# Antibody Fv mutations against the mRNA interferase MazF

Target, MazF from Streptosporangiaceae: MIQLRTGGVYLYSPKGIDRERLMLVISAPGVVDSRRRFVTGLSVLSASDGDTLTVPITVDGARRYVNTTQPQRLIRDWFLDHHGSLSPRELEAVRAYRRLAEDL

Starting Fv, numbered sequentially along its heavy (H:) and light (L:) chains: VH: QVQLVQSGAEVKKPGASVKVSCKASGYTFTRALVHWVRQAPGQGLEWMGRIIVSSGNTKYAPRLQDRVTMTRDTSTSTVYMELSSLRSEDTAVYYCARHDFDTDSLYWGQGTTVTVSS VL: DVVMTQSPLSLPVTLGQPASISCKSSQSLLDSDGDTILHWFQQRPGQSPRRLIYKASNRDSGVPDRFSGSGSGTDFTLKISRVEAEDVGVYYCMQDLQYPLTFGQGTRLEIK

The predicted pose of the binder on its target:
Amino acid sequence: MIQLRTGGVYLYSPKGIDRERLMLVISAPGVVDSRRRFVTGLSVLSASDGDTLTVPITVDGARRYVNTTQPQRLIRDWFLDHHGSLSPRELEAVRAYRRLAEDL
Amino acid sequence: QVQLVQSGAEVKKPGASVKVSCKASGYTFTRALVHWVRQAPGQGLEWMGRIIVSSGNTKYAPRLQDRVTMTRDTSTSTVYMELSSLRSEDTAVYYCARHDFDTDSLYWGQGTTVTVSS
Amino acid sequence: DVVMTQSPLSLPVTLGQPASISCKSSQSLLDSDGDTILHWFQQRPGQSPRRLIYKASNRDSGVPDRFSGSGSGTDFTLKISRVEAEDVGVYYCMQDLQYPLTFGQGTRLEIK
Repeated sequence: MIQLRTGGVYLYSPKGIDRERLMLVISAPGVVDSRRRFVTGLSVLSASDGDTLTVPITVDGARRYVNTTQPQRLIRDWFLDHHGSLSPRELEAVRAYRRLAEDL
Repeated sequence: QVQLVQSGAEVKKPGASVKVSCKASGYTFTRALVHWVRQAPGQGLEWMGRIIVSSGNTKYAPRLQDRVTMTRDTSTSTVYMELSSLRSEDTAVYYCARHDFDTDSLYWGQGTTVTVSS
Repeated sequence: DVVMTQSPLSLPVTLGQPASISCKSSQSLLDSDGDTILHWFQQRPGQSPRRLIYKASNRDSGVPDRFSGSGSGTDFTLKISRVEAEDVGVYYCMQDLQYPLTFGQGTRLEIK
């Protein structure tokens, strides 16, 4: 079982059987460190779609984009591999865009 | 630039095994998923399975699950596909195809012809 | 398994004329992000396959704009607005939503 961290980027297989996608874990450290079955994540995309609230990030030297508009409930057991982590600046940018998307 | 170079053509007898290699160039070898796809003469494409390079995690087509094994060697940037208990219907060109998680790009090897004949 | 069905299987076309290839899936290819995980490939004679269109409608790098993809749900179309001699080959649709990944049977495009 892979250990999750807030701001970590992972391969994730929906339902344990669907095609793998990159997902950013955004749950607070208390939730991530708990025994809760699931965490909240955001899709990590290879390209921006141009007119959503996407945040550019660098994951192990590669340019990626976080879709901040559609948080997803992710199951801990369906995470496969760790593929990098956001810097504190990048994570704060994601949080800022999340607040904007929620009118907060 | 990513290039995938596959091992050379093979001629095998029924019941034997074949192991095809697919060597990648570049620093991001482990940030990839590699598919294997085969094509019998004059026929369409058949997905055989895939390996996640970083972990070695595999999924195989159910039709081939009992006979196919995929592995990788990160020190040589190489992925392998082994097919056992060969039959004449396994005669095909075998392709590796690398999905790069960083760019969402898909690169194909040149193909490896495997001929199974008695 | 998701079954992918192409039509026509053989497509003779006059140079400079449009061509259209249909692909149908046995179930929806929509993922949870709202993307349609359907790809189109071209295989020229004697060559490896090449991705033309990804996620139903996006042209891959270096693909001429005479190629376009459309469709959603279970019905998809690849169009070539003006067929050129270099377009000869076999075209495949593929679903990439769930394992096992599956291809259509292929459509052989030929010049009349």

All structures and outcomes here are computed predictions, without experimental confirmation.

## H:R31Q

How does H:R31Q look for binding?

Prediction: Very poor; binding deteriorates sharply. In CDR-H1, H:Arg31 rests against target Asp60 and forms a salt bridge with it. Neutral glutamine yields no reliable complex, suggesting that the charge pair matters. The start remains the running best.

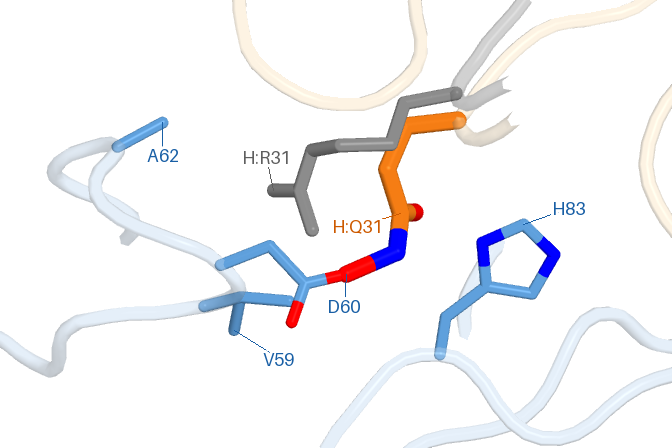
H:R31Q, with the old side chain gray, the new one orange, and target Val59, Asp60, Ala62 and His83 blue. In every panel, a dashed line is a polar contact in that particular model; only those that persist from model to model count as bonds in the text.

## H:S55I

What binding is expected from H:S55I relative to the running best?

Prediction: Likely improved. H:Ser55 in CDR-H2 hydrogen-bonds to target Asp81, whereas isoleucine nestles against both Leu80 and Asp81. Covering the nonpolar leucine plausibly outweighs the lost bond. L:Asp31 also gains a salt bridge to target Arg21. The mutation is carried forward.

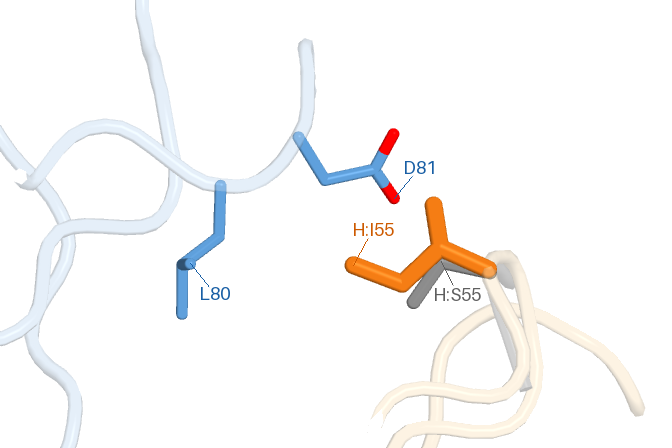
H:S55I beside target Leu80 and Asp81.

## L:L97W

Could L:L97W boost affinity for the target?

Prediction: No, binding likely stays level. L:Leu97 in CDR-L3 shares a backbone hydrogen bond with target Arg19, while tryptophan only grazes Ile17 and Arg19. The large ring finds little to cover, and gains and losses elsewhere may cancel. Leucine stays.

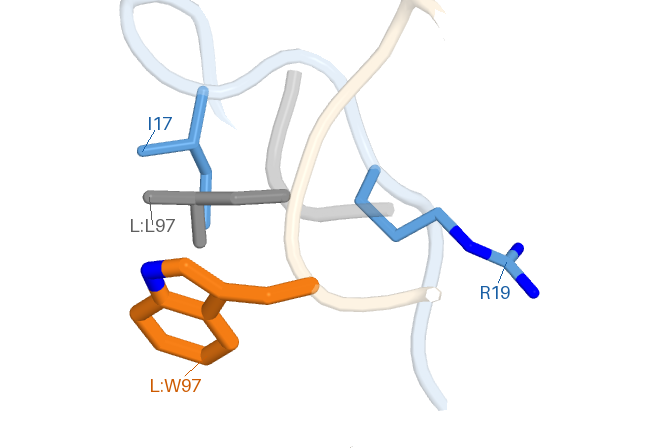
L:L97W with target Ile17 and Arg19.

## L:Y99N

In which direction does L:Y99N push binding?

Prediction: Steeply downward. L:Tyr99 in CDR-L3 lies against target Arg19 and Glu20, hydrogen-bonds to Glu20, and pairs its backbone with that of Ile17. Asparagine is probably too short to span this target loop, and no dependable binding mode emerges. Tyrosine is retained.

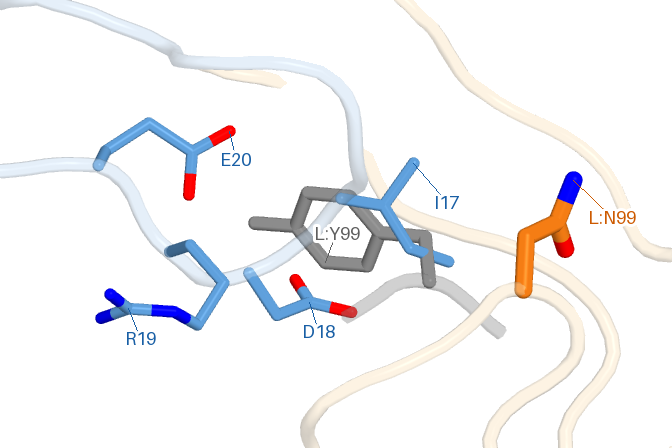
L:Y99N with target Ile17, Asp18, Arg19 and Glu20.

## H:I52F

Tighter or looser binding after H:I52F?

Prediction: Much looser. H:Ile52 in CDR-H2 fits against target Leu11 and Glu20. Phenylalanine is also hydrophobic, but its rigid ring may crowd the site, although this candidate's placement is too uncertain to show a clash. It is set aside.

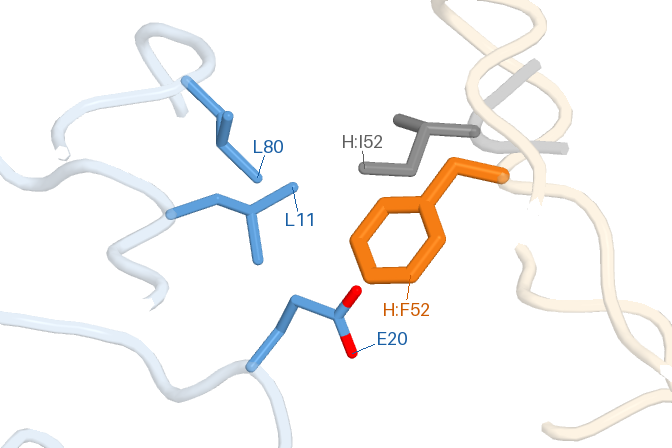
H:I52F near target Leu11, Glu20 and Leu80.

## H:R50H

How does H:R50H look for binding?

Prediction: Poor; binding deteriorates greatly. H:Arg50 in CDR-H2 forms a salt bridge with target Glu20. Histidine, shorter and mostly neutral, probably cannot replace it, and the candidate has no convincing bound arrangement. Arginine stays.

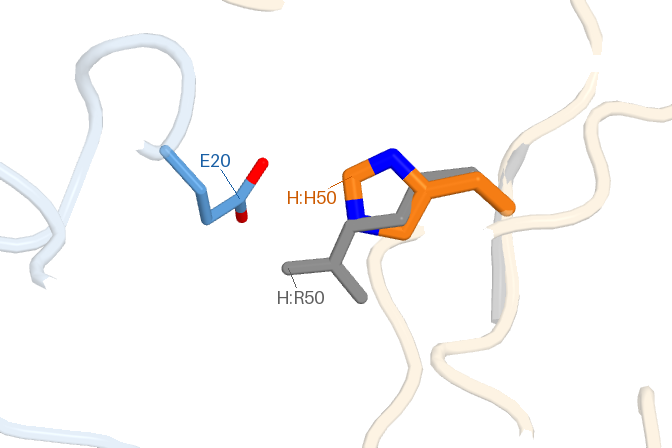
H:R50H overlaid on the earlier design's pose, with target Glu20.

## H:R31H + H:L33S

How is H:R31H + H:L33S expected to compare with the running best?

Prediction: Binding is likely severely impaired. In CDR-H1, H:Arg31 pairs with target Asp60, while H:Leu33 only brushes Arg19 and Glu20. The candidate cannot be placed reliably. Losing arginine is the likelier cause, given H:R31Q, but neither mutation is isolated here. Both are dropped.

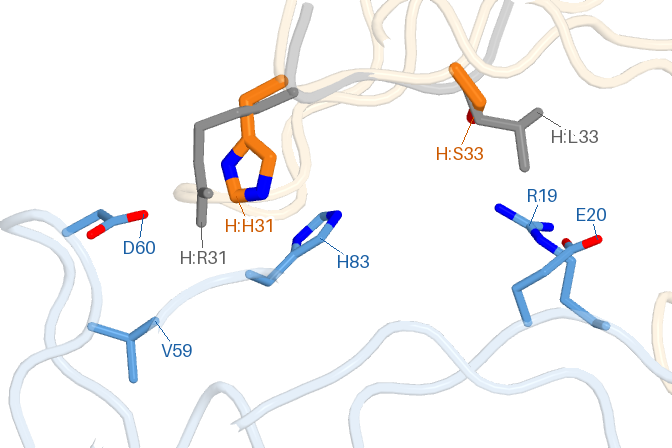
H:R31H + H:L33S overlaid on the earlier pose, with target Arg19, Glu20, Asp60 and His83.

## H:S54Y + L:D96T

Could H:S54Y + L:D96T strengthen binding?

Prediction: No, it likely weakens binding drastically. H:Ser54 in CDR-H2 hydrogen-bonds to target Asp81, and L:Asp96 in CDR-L3 forms a salt bridge against Arg19. No trustworthy complex results from the pair. Tyrosine's bulk, the lost charge or both could be responsible, and neither mutation is kept.

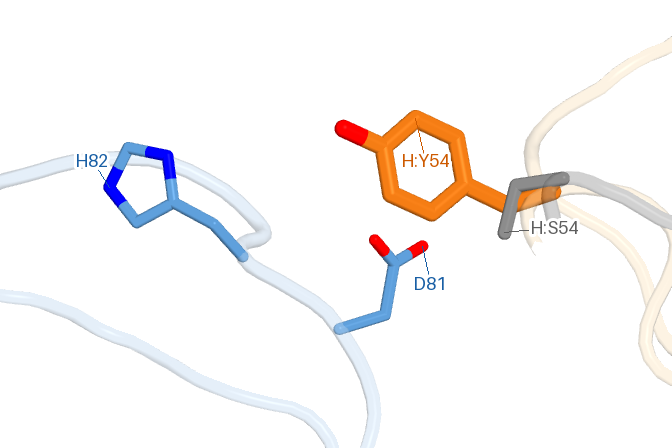
H:S54Y overlaid on the earlier pose, with target Asp81 and His82.

## H:D102S

Which way does H:D102S move binding?

Prediction: Upward. H:Asp102 in CDR-H3 touches target Ala62 and holds Arg64 through a salt bridge and a backbone hydrogen bond. Serine only skims target Asp60, Ala62 and Arg64, but H:Asp104 takes over the bridge. Removing an acid near Asp60 may therefore ease repulsion at little cost. This candidate becomes the running best.

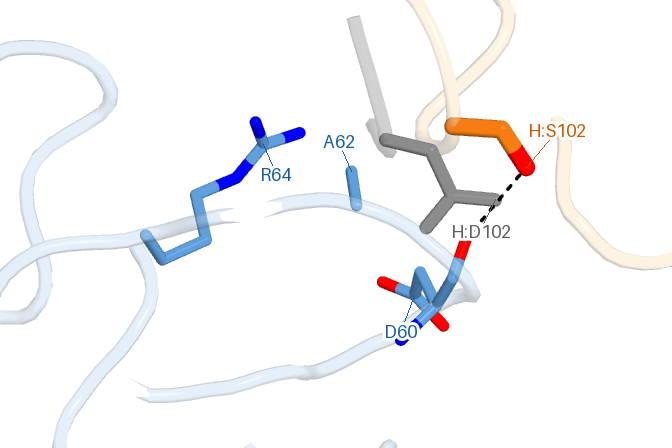
H:D102S with target Asp60, Ala62 and Arg64.

## H:L33K

Tighter or looser binding after H:L33K?

Prediction: Neither, really. H:Leu33 hardly reaches target Glu20, whereas lysine forms a salt bridge with it. However, H:His99 loses its hydrogen bond to target Arg19, and Glu20 already has H:Arg50 as a partner, so the new bridge may add little. The running best is unchanged.

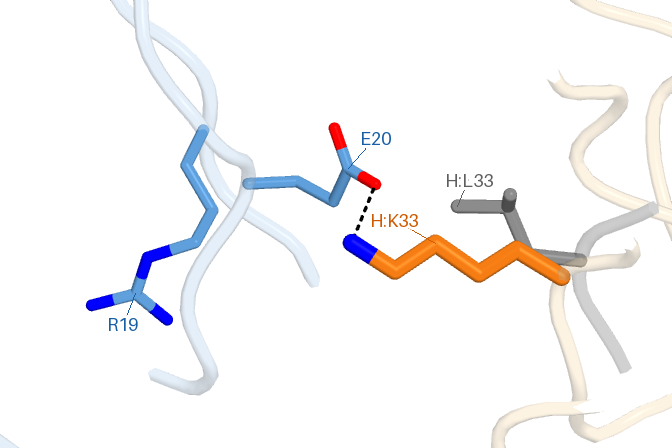
H:L33K near target Arg19 and Glu20.

## H:D104M + L:L97D

How does H:D104M + L:L97D look for binding?

Prediction: Unremarkable, with binding about the same. In CDR-H3, H:Met104 lies along target Arg64 in place of a salt bridge. L:Asp97 only grazes target Arg19, without leucine's backbone bond. H:Phe29 and H:Phe101 gain contact with target Asp60, while H:Ile52, H:Lys59 and H:His99 lose contacts, perhaps an even trade. The pair is not adopted.

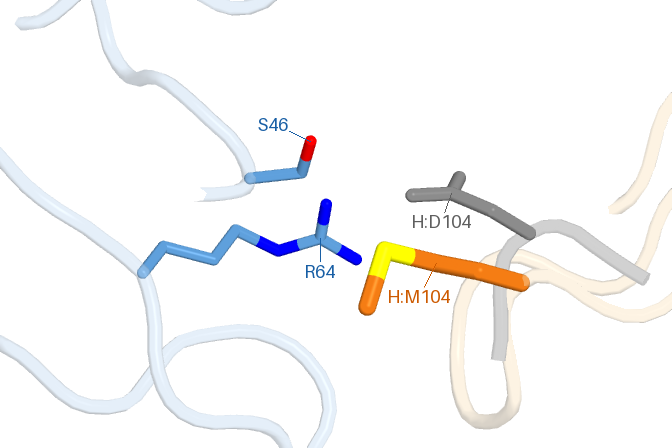
H:D104M with target Ser46 and Arg64.

## H:S54N + L:Y99N

What binding is expected from H:S54N + L:Y99N relative to the running best?

Prediction: Likely impaired. H:Asn54 keeps the hydrogen bond to target Asp81 and adds packing there. L:Asn99 merely brushes target Ile17, giving up tyrosine's hold on the loop from Ile17 to Glu20. That loss probably dominates, as L:Y99N alone suggests, despite a new salt bridge from H:Lys59 to Glu20. Both are discarded.

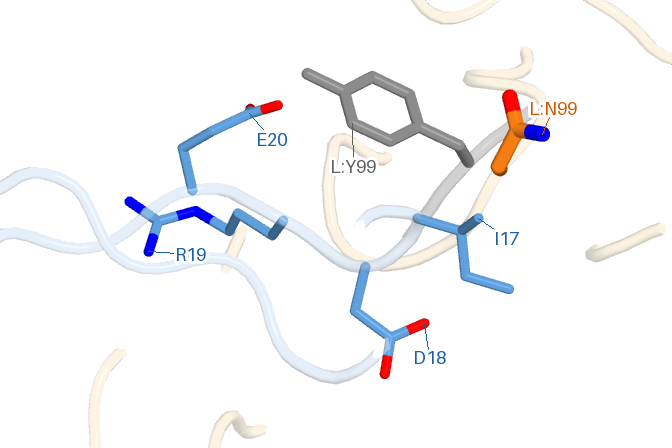
L:Y99N beside target Ile17, Asp18, Arg19 and Glu20.

## H:T103E

Could H:T103E raise affinity?

Prediction: No, binding likely holds steady. Neither threonine nor glutamate makes lasting target contact at this CDR-H3 position, which probably explains the indifference to charge. Threonine stays.

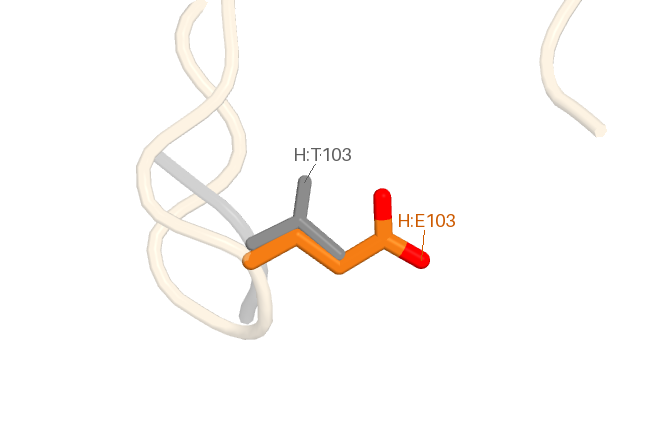
H:T103E, with no target residue close enough to draw.

## H:R50F

In which direction does H:R50F push binding?

Prediction: Far downward. Phenylalanine cannot reproduce the salt bridge from H:Arg50 to target Glu20, and the bound arrangement becomes uncertain. Together with H:R50H, this suggests that a ring is no substitute for a long, positive side chain. Arginine is kept.

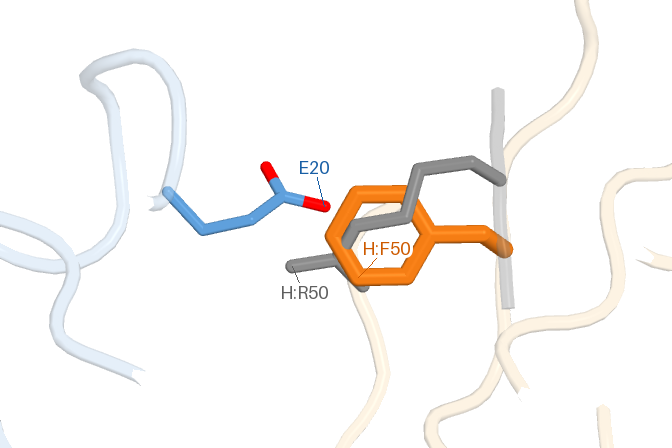
H:R50F with target Glu20.

## H:L33S + L:Q98K

Tighter or looser binding after H:L33S + L:Q98K?

Prediction: Tighter. H:Ser33, like leucine, makes only glancing target contact. In CDR-L3, L:Gln98 rests on target Asp18, whereas lysine sits near the like-charged Lys15, so the local contacts do not explain the gain. Elsewhere, H:Phe101 and H:Asp104 settle against target Glu20 and Ser46 respectively, and H:Ser102 gains a backbone hydrogen bond to Arg64. Bonds to target Gly16 and Ile17 disappear, as does the Arg64 salt bridge. Both mutations are carried forward, with neither credited alone.

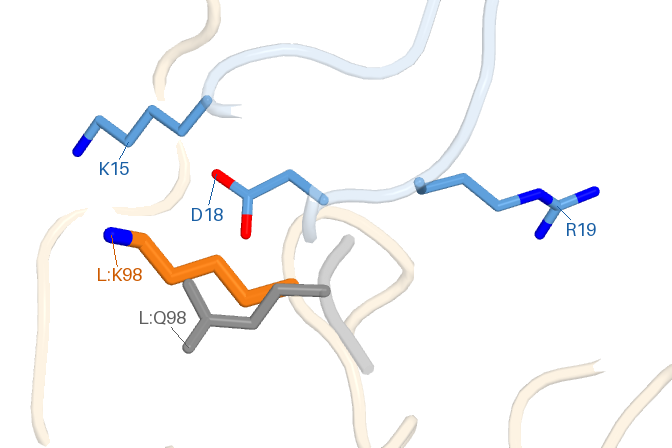
L:Q98K with target Lys15, Asp18 and Arg19.

## L:Y99L

How does L:Y99L look for binding?

Prediction: Very poor; binding falls steeply. Leucine keeps tyrosine's contact with target Asp18 but loses the packing against Arg19 and the hydrogen bond to Glu20. New salt bridges elsewhere apparently fail to compensate. Alongside the asparagine candidates, this suggests a need for tyrosine's combination of ring and hydroxyl. The mutation is dropped.

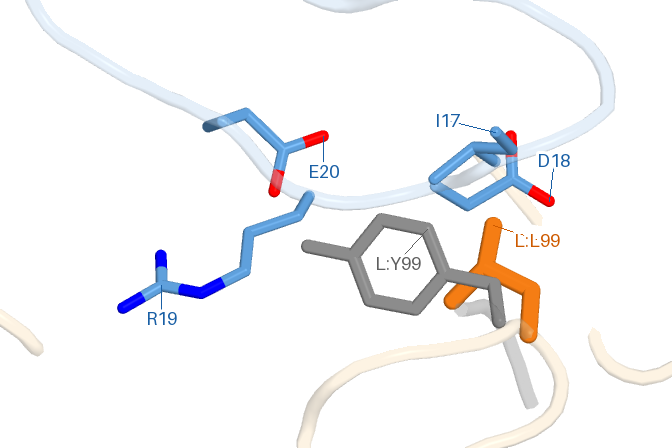
L:Y99L with target Ile17, Asp18, Arg19 and Glu20.

## What MazF wants from a binder

The best design overall carries H:L33S + H:S55I + H:D102S + L:Q98K. Its interface is confidently modelled, and it is predicted to bind far better than the start.

Final Fv: VH: QVQLVQSGAEVKKPGASVKVSCKASGYTFTRASVHWVRQAPGQGLEWMGRIIVSIGNTKYAPRLQDRVTMTRDTSTSTVYMELSSLRSEDTAVYYCARHDFSTDSLYWGQGTTVTVSS VL: DVVMTQSPLSLPVTLGQPASISCKSSQSLLDSDGDTILHWFQQRPGQSPRRLIYKASNRDSGVPDRFSGSGSGTDFTLKISRVEAEDVGVYYCMQDLKYPLTFGQGTRLEIK

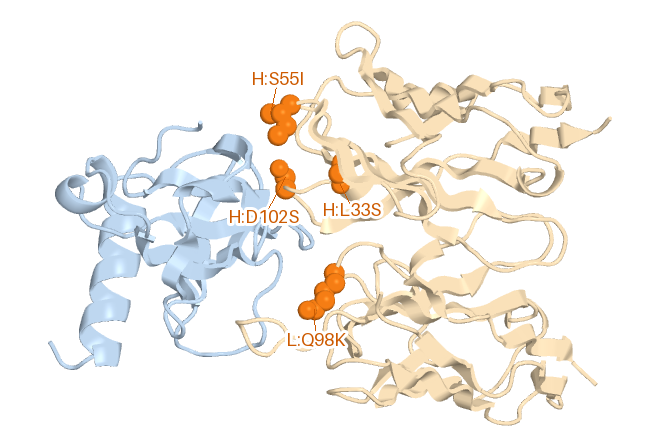
The final complex, with the target pale blue, the binder pale orange, and side chains that differ from the start as orange spheres.

The predictions favor arginines at H:31 and H:50 facing target Asp60 and Glu20, isoleucine at H:52 beside Glu20, and tyrosine at L:99 across the loop from Asp18 to Glu20. They also favor a hydrophobic side chain at H:55 against target Leu80, a small neutral one at H:102, and H:Ser33 together with L:Lys98.

The modelled interface further rests on H:Phe101 against target Leu11 and His83, H:Ser54 bonding to Asp81, L:Asp96 pairing with Arg19, and L:Asp31 and L:Asp33 pairing with Arg21, although no candidate isolates their contributions.

Positions H:103, H:104 and L:97 appear to tolerate the mutations tried. The predictions argue against replacing either key arginine, putting a bulky ring at H:52, shrinking L:Tyr99, or assuming that an extra salt bridge must help.